# Fitting a helical minibinder to a SnoaL-like protein

The site on this SnoaL-like protein from Chitinophagaceae mixes aromatic and aliphatic side chains with charged and polar ones. A binder must cover greasy surface without crowding it, while compensating any polar group it takes away from water.

Target sequence: MSKDPMQLKSFFERYAVLSSGGPLPELADCYAESFIVAGPEGNAAFRNDDAFARWLEQVAVKNREYGLRVMEVVGINELPLNDLYTGAIVTWGAQFEKTGAEQIRFKITYFLSLLDDKPKIIMYISDQSQEALMKSKGLL

Starting binder, 70 residues: RELEYEDLTPKEKEMLDEMMAAGGGPLLEAANPAFRAGLLLAARDPDDNNPYYIWLRAFQVYVQRRRRRR

Modelled complex:
């Protein structure tokens, strides 16, 4: 478990600001050198390299054009492991120009390395497939 | 009743071809919090010309094909 629960909250609040359109090098720096993306659709390993940085830029441009205003951390449920690694179930809330005050909400589970002075994402896991999430909301 | 390749528009078929060539790359996009939010928004107002909706429909077939290869 992290010695300081405010460290996790601070990390994810900053990550949310960066995900809302902040400086891309700082956003990329939230991820470890290599990390795993996993979920019901499958899993794959990625490197935090120039290709990943370009991909983050492309997503940011698309989201700005689509009207993304803010990504907010609505809640964090910690999954403690040990002093060096911890997990967190994050509830996201996103607002777009066309949604006004309404938030689009979903959860992602993160695993973080605490080996450095700054937490780094080493794995993140979606708990529902994109299809299942949309079905549960009546969108499919 | 799962979405099938034959249900896709030409733009969606083109997107699916790109996804299949990218290996696991589409999984990265689907799990990115901001992109995932955009996909949910696009699903509320289906539009064959919305890039997010095109991506979303192609992705459903992509996932089915990856499952079949397991």
């Amino acid at each position: 478990m992290s010695k300081d629960p405010m460290q996790l909250k601070s990390f994810f609040e900053r990550y949310a600001v960066l995900s809302s359109g902040g400086p891309l090098p700082e956003l990329a720096d939230c991820y470890a050198e290599s990390f795993i993306v996993a979920g019901p659709e499958g899993n794959a390993a990625f490197r935090n390299d120039d290709a990943f940085a370009r991909w983050l830029e492309q997503v940011a441009v698309k989201n700005r054009e689509y009207g993304l205003r803010v990504m907010e951390v609505v809640g964090i449920n910690e999954l403690p492991l040990n002093d060096l690694y911890t997990g967190a179930i994050v509830t996201w809330g996103a607002q777009f120009e066309k949604t006004g005050a309404e938030q689009i909400r979903f959860k992602i589970t993160y695993f973080l390395s605490l080996l450095d002075d700054k937490p780094k994402i080493i794995m993140y896991i979606s708990d529902q497939s994109q299809e299942a999430l949309m079905k549960s909301k009546g969108l499919l | 009743r799962e979405l099938e390749y034959e249900d896709l528009t030409p733009k969606e078929k083109e997107m699916l071809d790109e996804m299949m060539a990218a290996g696991g790359g589409p999984l990265l996009e689907a799990a990115n919090p901001a992109f995932r939010a955009g996909l949910l928004l696009a699903a509320r107002d289906p539009d064959d010309n919305n890039p997010y909706y095109i991506w979303l429909r192609a992705f459903q077939v992509y996932v089915q094909r990856r499952r079949r290869r397991r």

All structures and outcomes here are computed, and none has been tested at the bench. Each design adds swaps to the incumbent, the best binder so far. Target residues are labelled as such; all others belong to the binder.

## Design 1: E29D/N32P/A34G

This design is predicted to diminish binding. Shortening E29 in helix 2 trades a hydrogen bond to target W55 for contact with target V37, and loop residue 32 shifts from target W55 to target L56 and V59. Glycine removes the methyl group that met target M71 and may loosen helix 3.

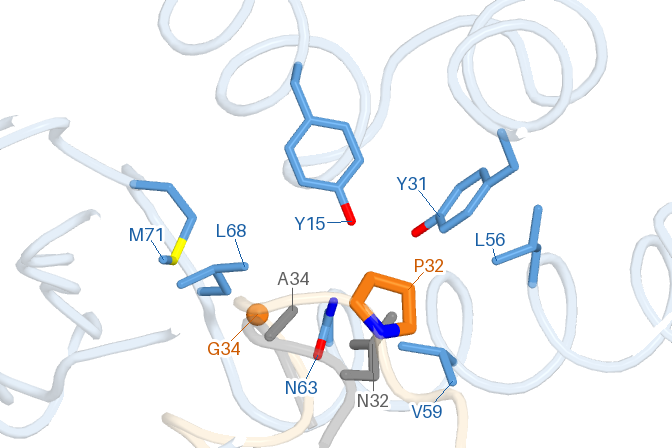
N32P and A34G near target L56, V59 and M71, with old side chains gray, new ones orange and target residues blue. These views use one predicted model apiece and draw its polar contacts as dashes; the text follows the consensus of the predictions, so the two can differ.

## Design 2: L28A/E29F/A43D

The result is inferior by the score. L28 nestles among target F35, F46, F52 and W55; alanine keeps only target F46, adding a backbone hydrogen bond to target Y124. F29 lies against target W55, Q58 and V59, and residue 43 moves from target M134 to K137. The lost leucine burial may outweigh these new contacts.

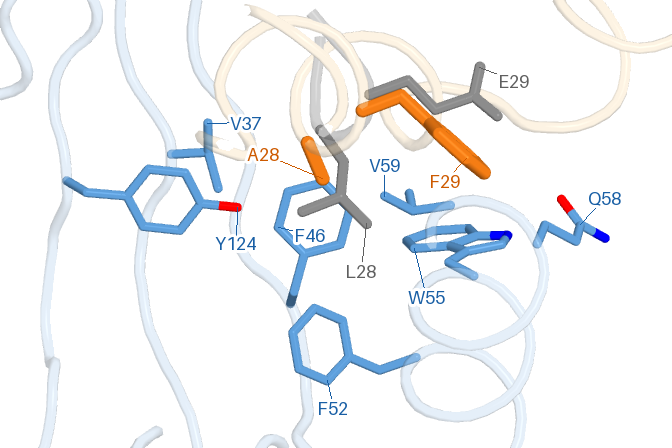
L28A and E29F beside target F46, F52, W55 and V59.

## Design 3: L39K/R44Q

These helix 3 swaps are predicted to destabilize the complex. Residue 39 leaves target Q130 for a salt bridge with target E41, while neutral Q44 loses arginine's bridge to target E102 and its contact with target I104. The new ion pair apparently does not compensate.

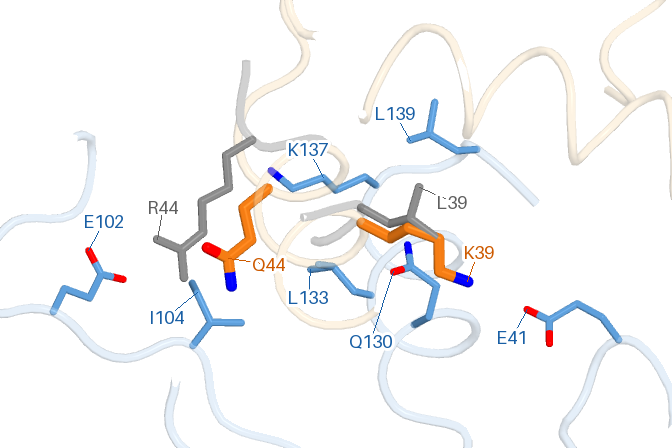
L39K and R44Q with target E41, E102, I104 and Q130.

## Design 4: L27I/P33L/R67K

This design is far inferior by the score, and no reliable binding arrangement emerges. In the incumbent, L27 lies along target E41 to N43, R67 is peripheral, and P33 starts helix 3 among target Y15, W92, F106 and I108. Leucine may fit that pocket poorly.

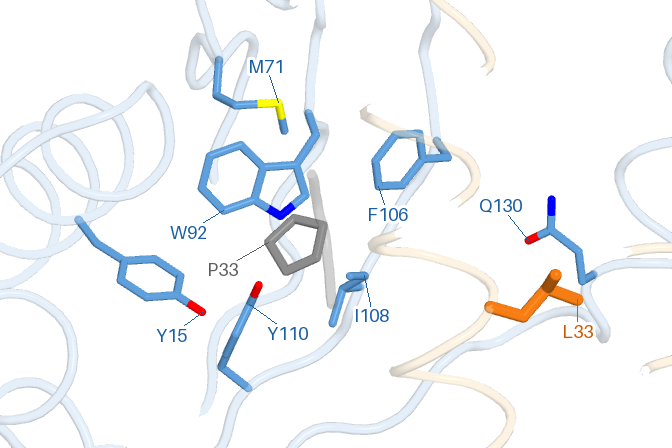
P33L, overlaid on the incumbent's pose, among target Y15, W92, F106 and I108.

## Design 5: P33D/Y52I/R66E

These swaps are predicted to diminish binding sharply, and the binder's placement becomes uncertain. Aspartate would bring charge into proline's hydrophobic pocket, and isoleucine lacks the hydroxyl with which Y52 can bond to target K62 and N63. R66 had only grazed target N43.

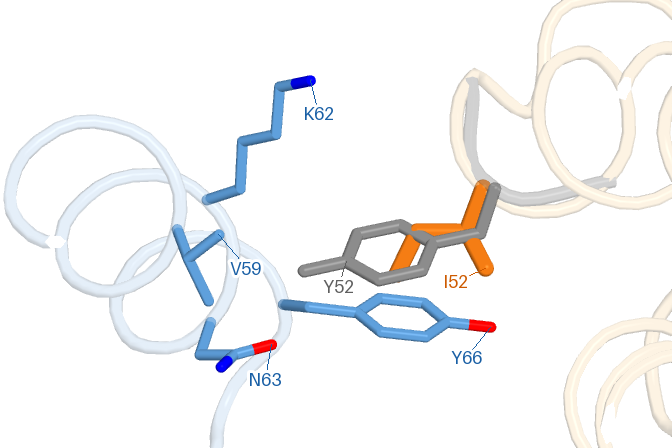
Y52I, overlaid on the incumbent's pose, near target K62, N63 and Y66.

## Design 6: L39A/R44Y

The pair is predicted to destabilize the complex greatly. No trustworthy structure shows why, but alanine offers target Q130 less surface than leucine, and tyrosine cannot replace the salt bridge to target E102.

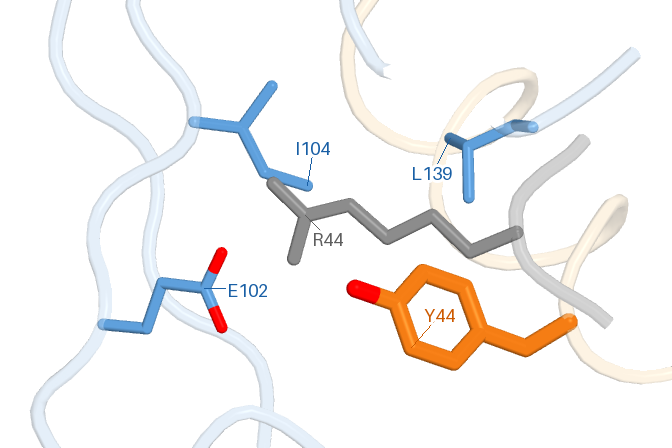
R44Y near target E102, I104 and L139.

## Design 7: R44P/Y52F/R67Q

By the score, this combination is inferior. P44 gives up the bridge to target E102 and may strain its helix. F52 loses tyrosine's hydrogen bonds and scarcely reaches target Y66, while residue 67 remains marginal.

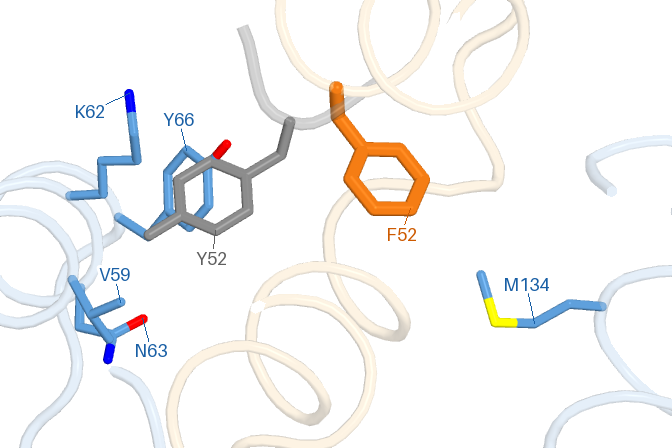
Y52F beside target K62, N63 and Y66.

## Design 8: R36K/L39H

Together these are predicted to diminish binding. K36 retains arginine's contacts with target F106 and Q128, leaves target Q130 and bonds to target S126. H39 adds a hydrogen bond to target Q130. Although A42 loses its backbone bond to target Y66, the contacts offer no clear explanation.

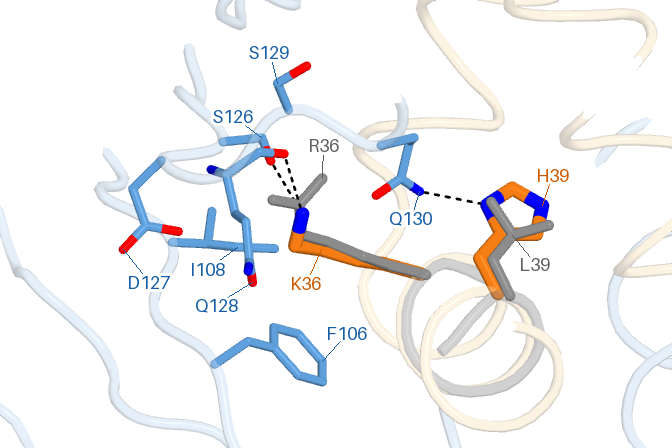
R36K and L39H with target F106, S126, Q128 and Q130.

## Design 9: P33V/Q60N

This design is far inferior by the score and cannot be docked with confidence. Q60 only brushed the target, so suspicion falls on P33. Every replacement tried there accompanies the same collapse, suggesting that proline's compact ring and restricted backbone matter, although none is tested alone.

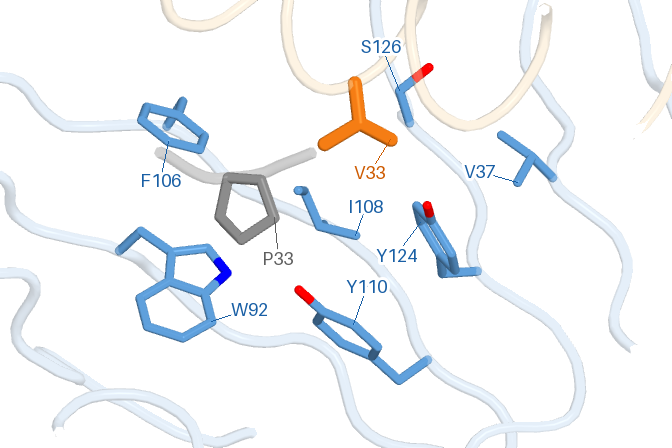
P33V, overlaid on the incumbent's pose, near target W92, F106 and I108.

## Design 10: A37M/R44S

The swaps are predicted to destabilize the complex severely. A37 sits against target F96 and F106, and methionine extends further to target W92, G93 and A94, possibly crowding that strand. S44 loses the bridge to target E102, so either swap could be responsible.

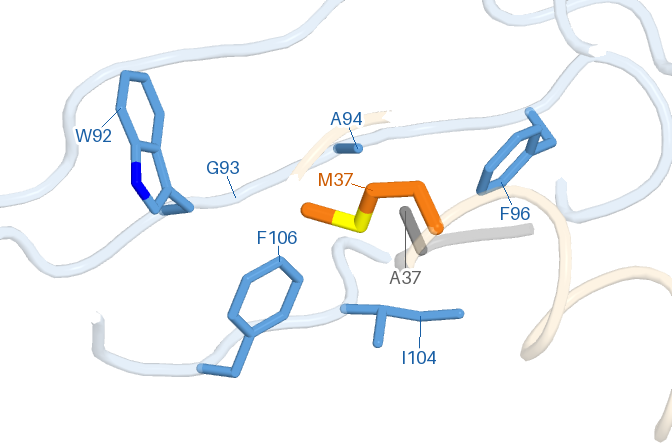
A37M against target W92, A94, F96 and F106.

## Design 11: L28Q/L39R/L41M

The design is inferior by the score, leaving the starting binder as incumbent. Q28 loses target F35 and W55, R39 finds no lasting partner, and M41 loses target T99 and I104. Poorer hydrophobic packing, with a polar amide now among aromatic rings, is a plausible cause.

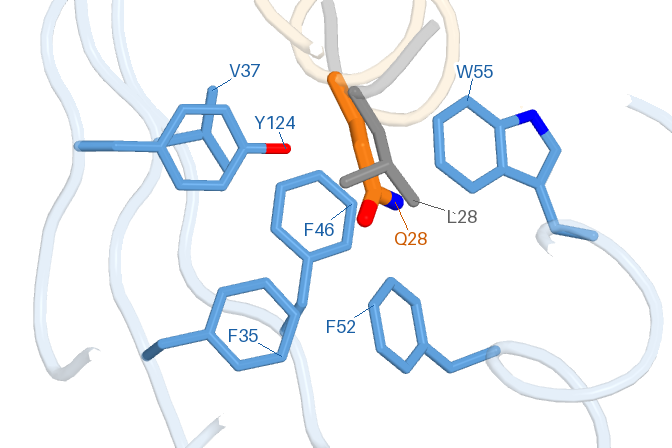
L28Q among target F35, F46, F52 and W55.

## Design 12: G24E/G25F/E29M

These swaps are predicted to boost binding greatly, and all carry forward. The glycines hardly reached the target; now E24 rests on target A44 and F46, and F25 on target F46, A51 and W55. M29 gives up glutamate's hydrogen bond but spans target W55, V59 and K62. Helix 2 probably benefits from covering more nonpolar surface and from shedding flexible glycines, though the credit cannot be divided.

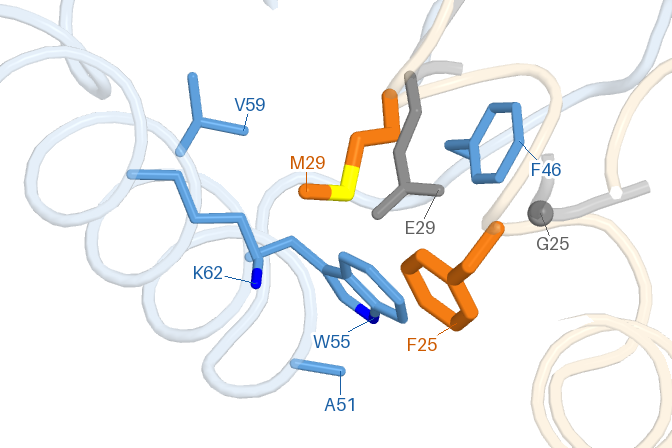
G25F and E29M with target F46, A51, W55, V59 and K62.

## Design 13: N32D/Y52N

The pair is superior by the score, and this design becomes the incumbent. N32 had only glancing contacts in design 12, whereas D32 settles against target W55 and V59. N52 keeps target Y66 but loses tyrosine's hydrogen bonds, so those appear dispensable here. Q60 gains a bond to the backbone of target L139. Aspartate may also help by capping the start of helix 3.

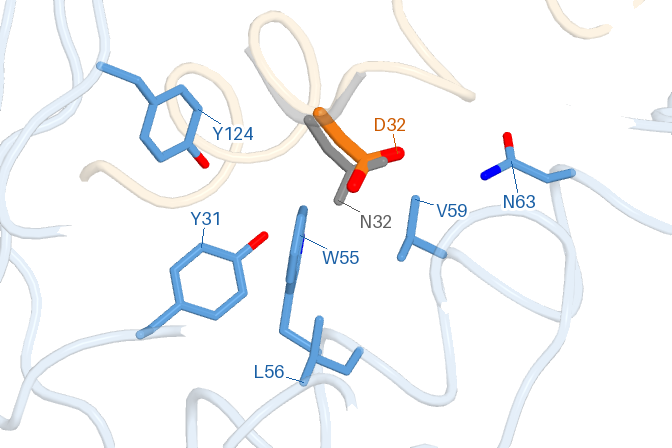
N32D near target W55, V59 and N63.

## Design 14: F25L/A31Y/L39S

This combination is predicted to diminish binding substantially. L25 loses target A51, and residue 39 still just skims target Q130. Where A31 touched target Y124, tyrosine reaches target V37 to G39, E41 and S126. Despite new hydrogen bonds to target E41, its bulk may displace neighbours: L27 loses target E41, and binder F35 loses target V59.

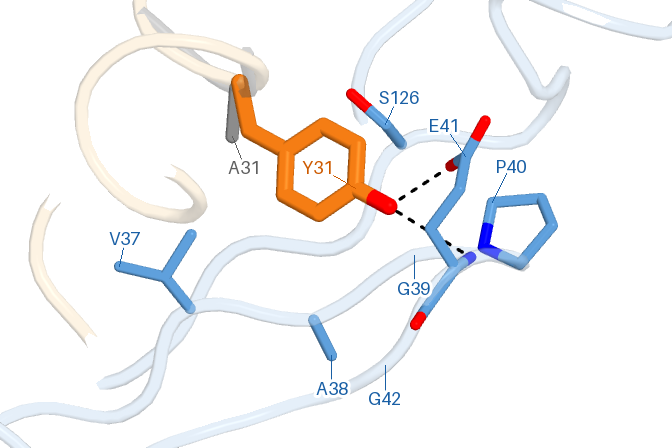
A31Y beside target V37, G39, E41 and S126.

## Design 15: M29L/F35W/R44K

By the score, this design is far inferior. L29 keeps target W55 but loses target V59 and K62, while L28 and D32 slip off target W55. W35 retains phenylalanine's partners, and K44 preserves the bridge to target E102 but loses target I104. Disturbed packing is therefore a likelier cause than charge.

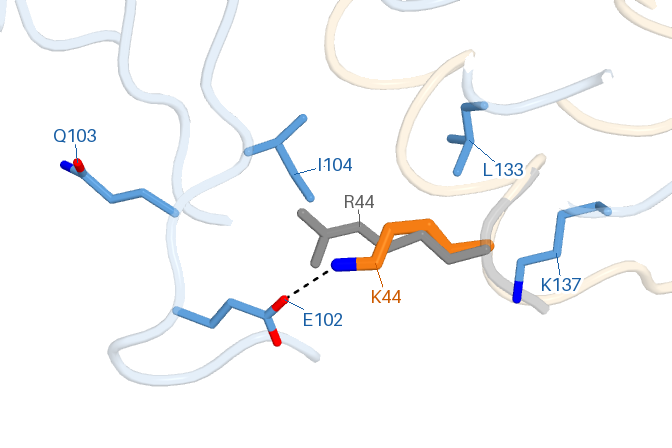
R44K with target E102, I104, L133 and K137.

## Design 16: E24P/L40F

These swaps are predicted to destabilize the complex markedly. P24 loses target A44, and F40 trades target F106 for L133. R36 also loses its salt bridge with target D127, and R44 its contact with target I104, suggesting that the larger ring unseats helix 3.

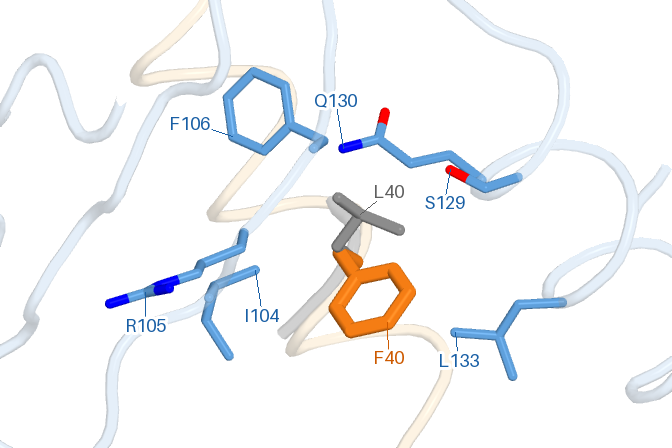
L40F among target I104, F106, Q130 and L133.

## What this target wants from a binder

The best binder is design 13, which carries G24E/G25F/E29M/N32D/Y52N and is far superior to the start by the score.

Final sequence: RELEYEDLTPKEKEMLDEMMAAGEFPLLMAADPAFRAGLLLAARDPDDNNPNYIWLRAFQVYVQRRRRRR

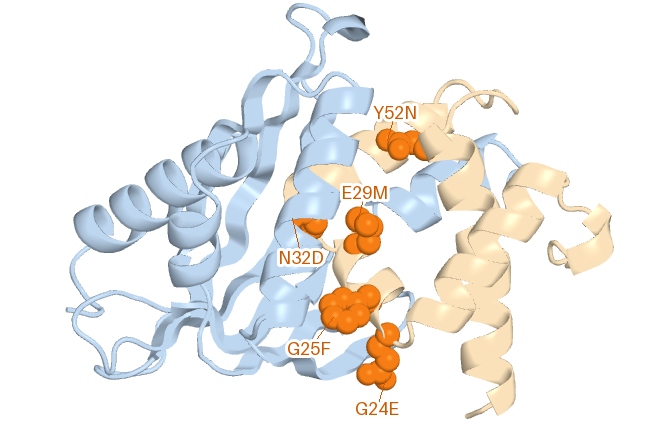
The final complex, with the target pale blue, the binder pale orange and side chains that differ from the start as orange spheres.

The predictions favor large hydrophobic side chains on helix 2, with F25, L28 and M29 covering the patch around target F46 and W55, flanked by E24 and D32. They favor compact residues at A31, P33 and A37, and leucines at 40 and 41 against target F106, F96 and I104. Arginines at 36 and 44 combine packing with salt bridges to target D127 and E102, while asparagine suffices at 52, beside target Y66.

Because swaps always come in groups, these preferences are inferences. On that basis, the predictions argue against replacing P33, shrinking L28 or making it polar, adding bulk at 31, 37 or 40, and giving up either arginine, even for lysine.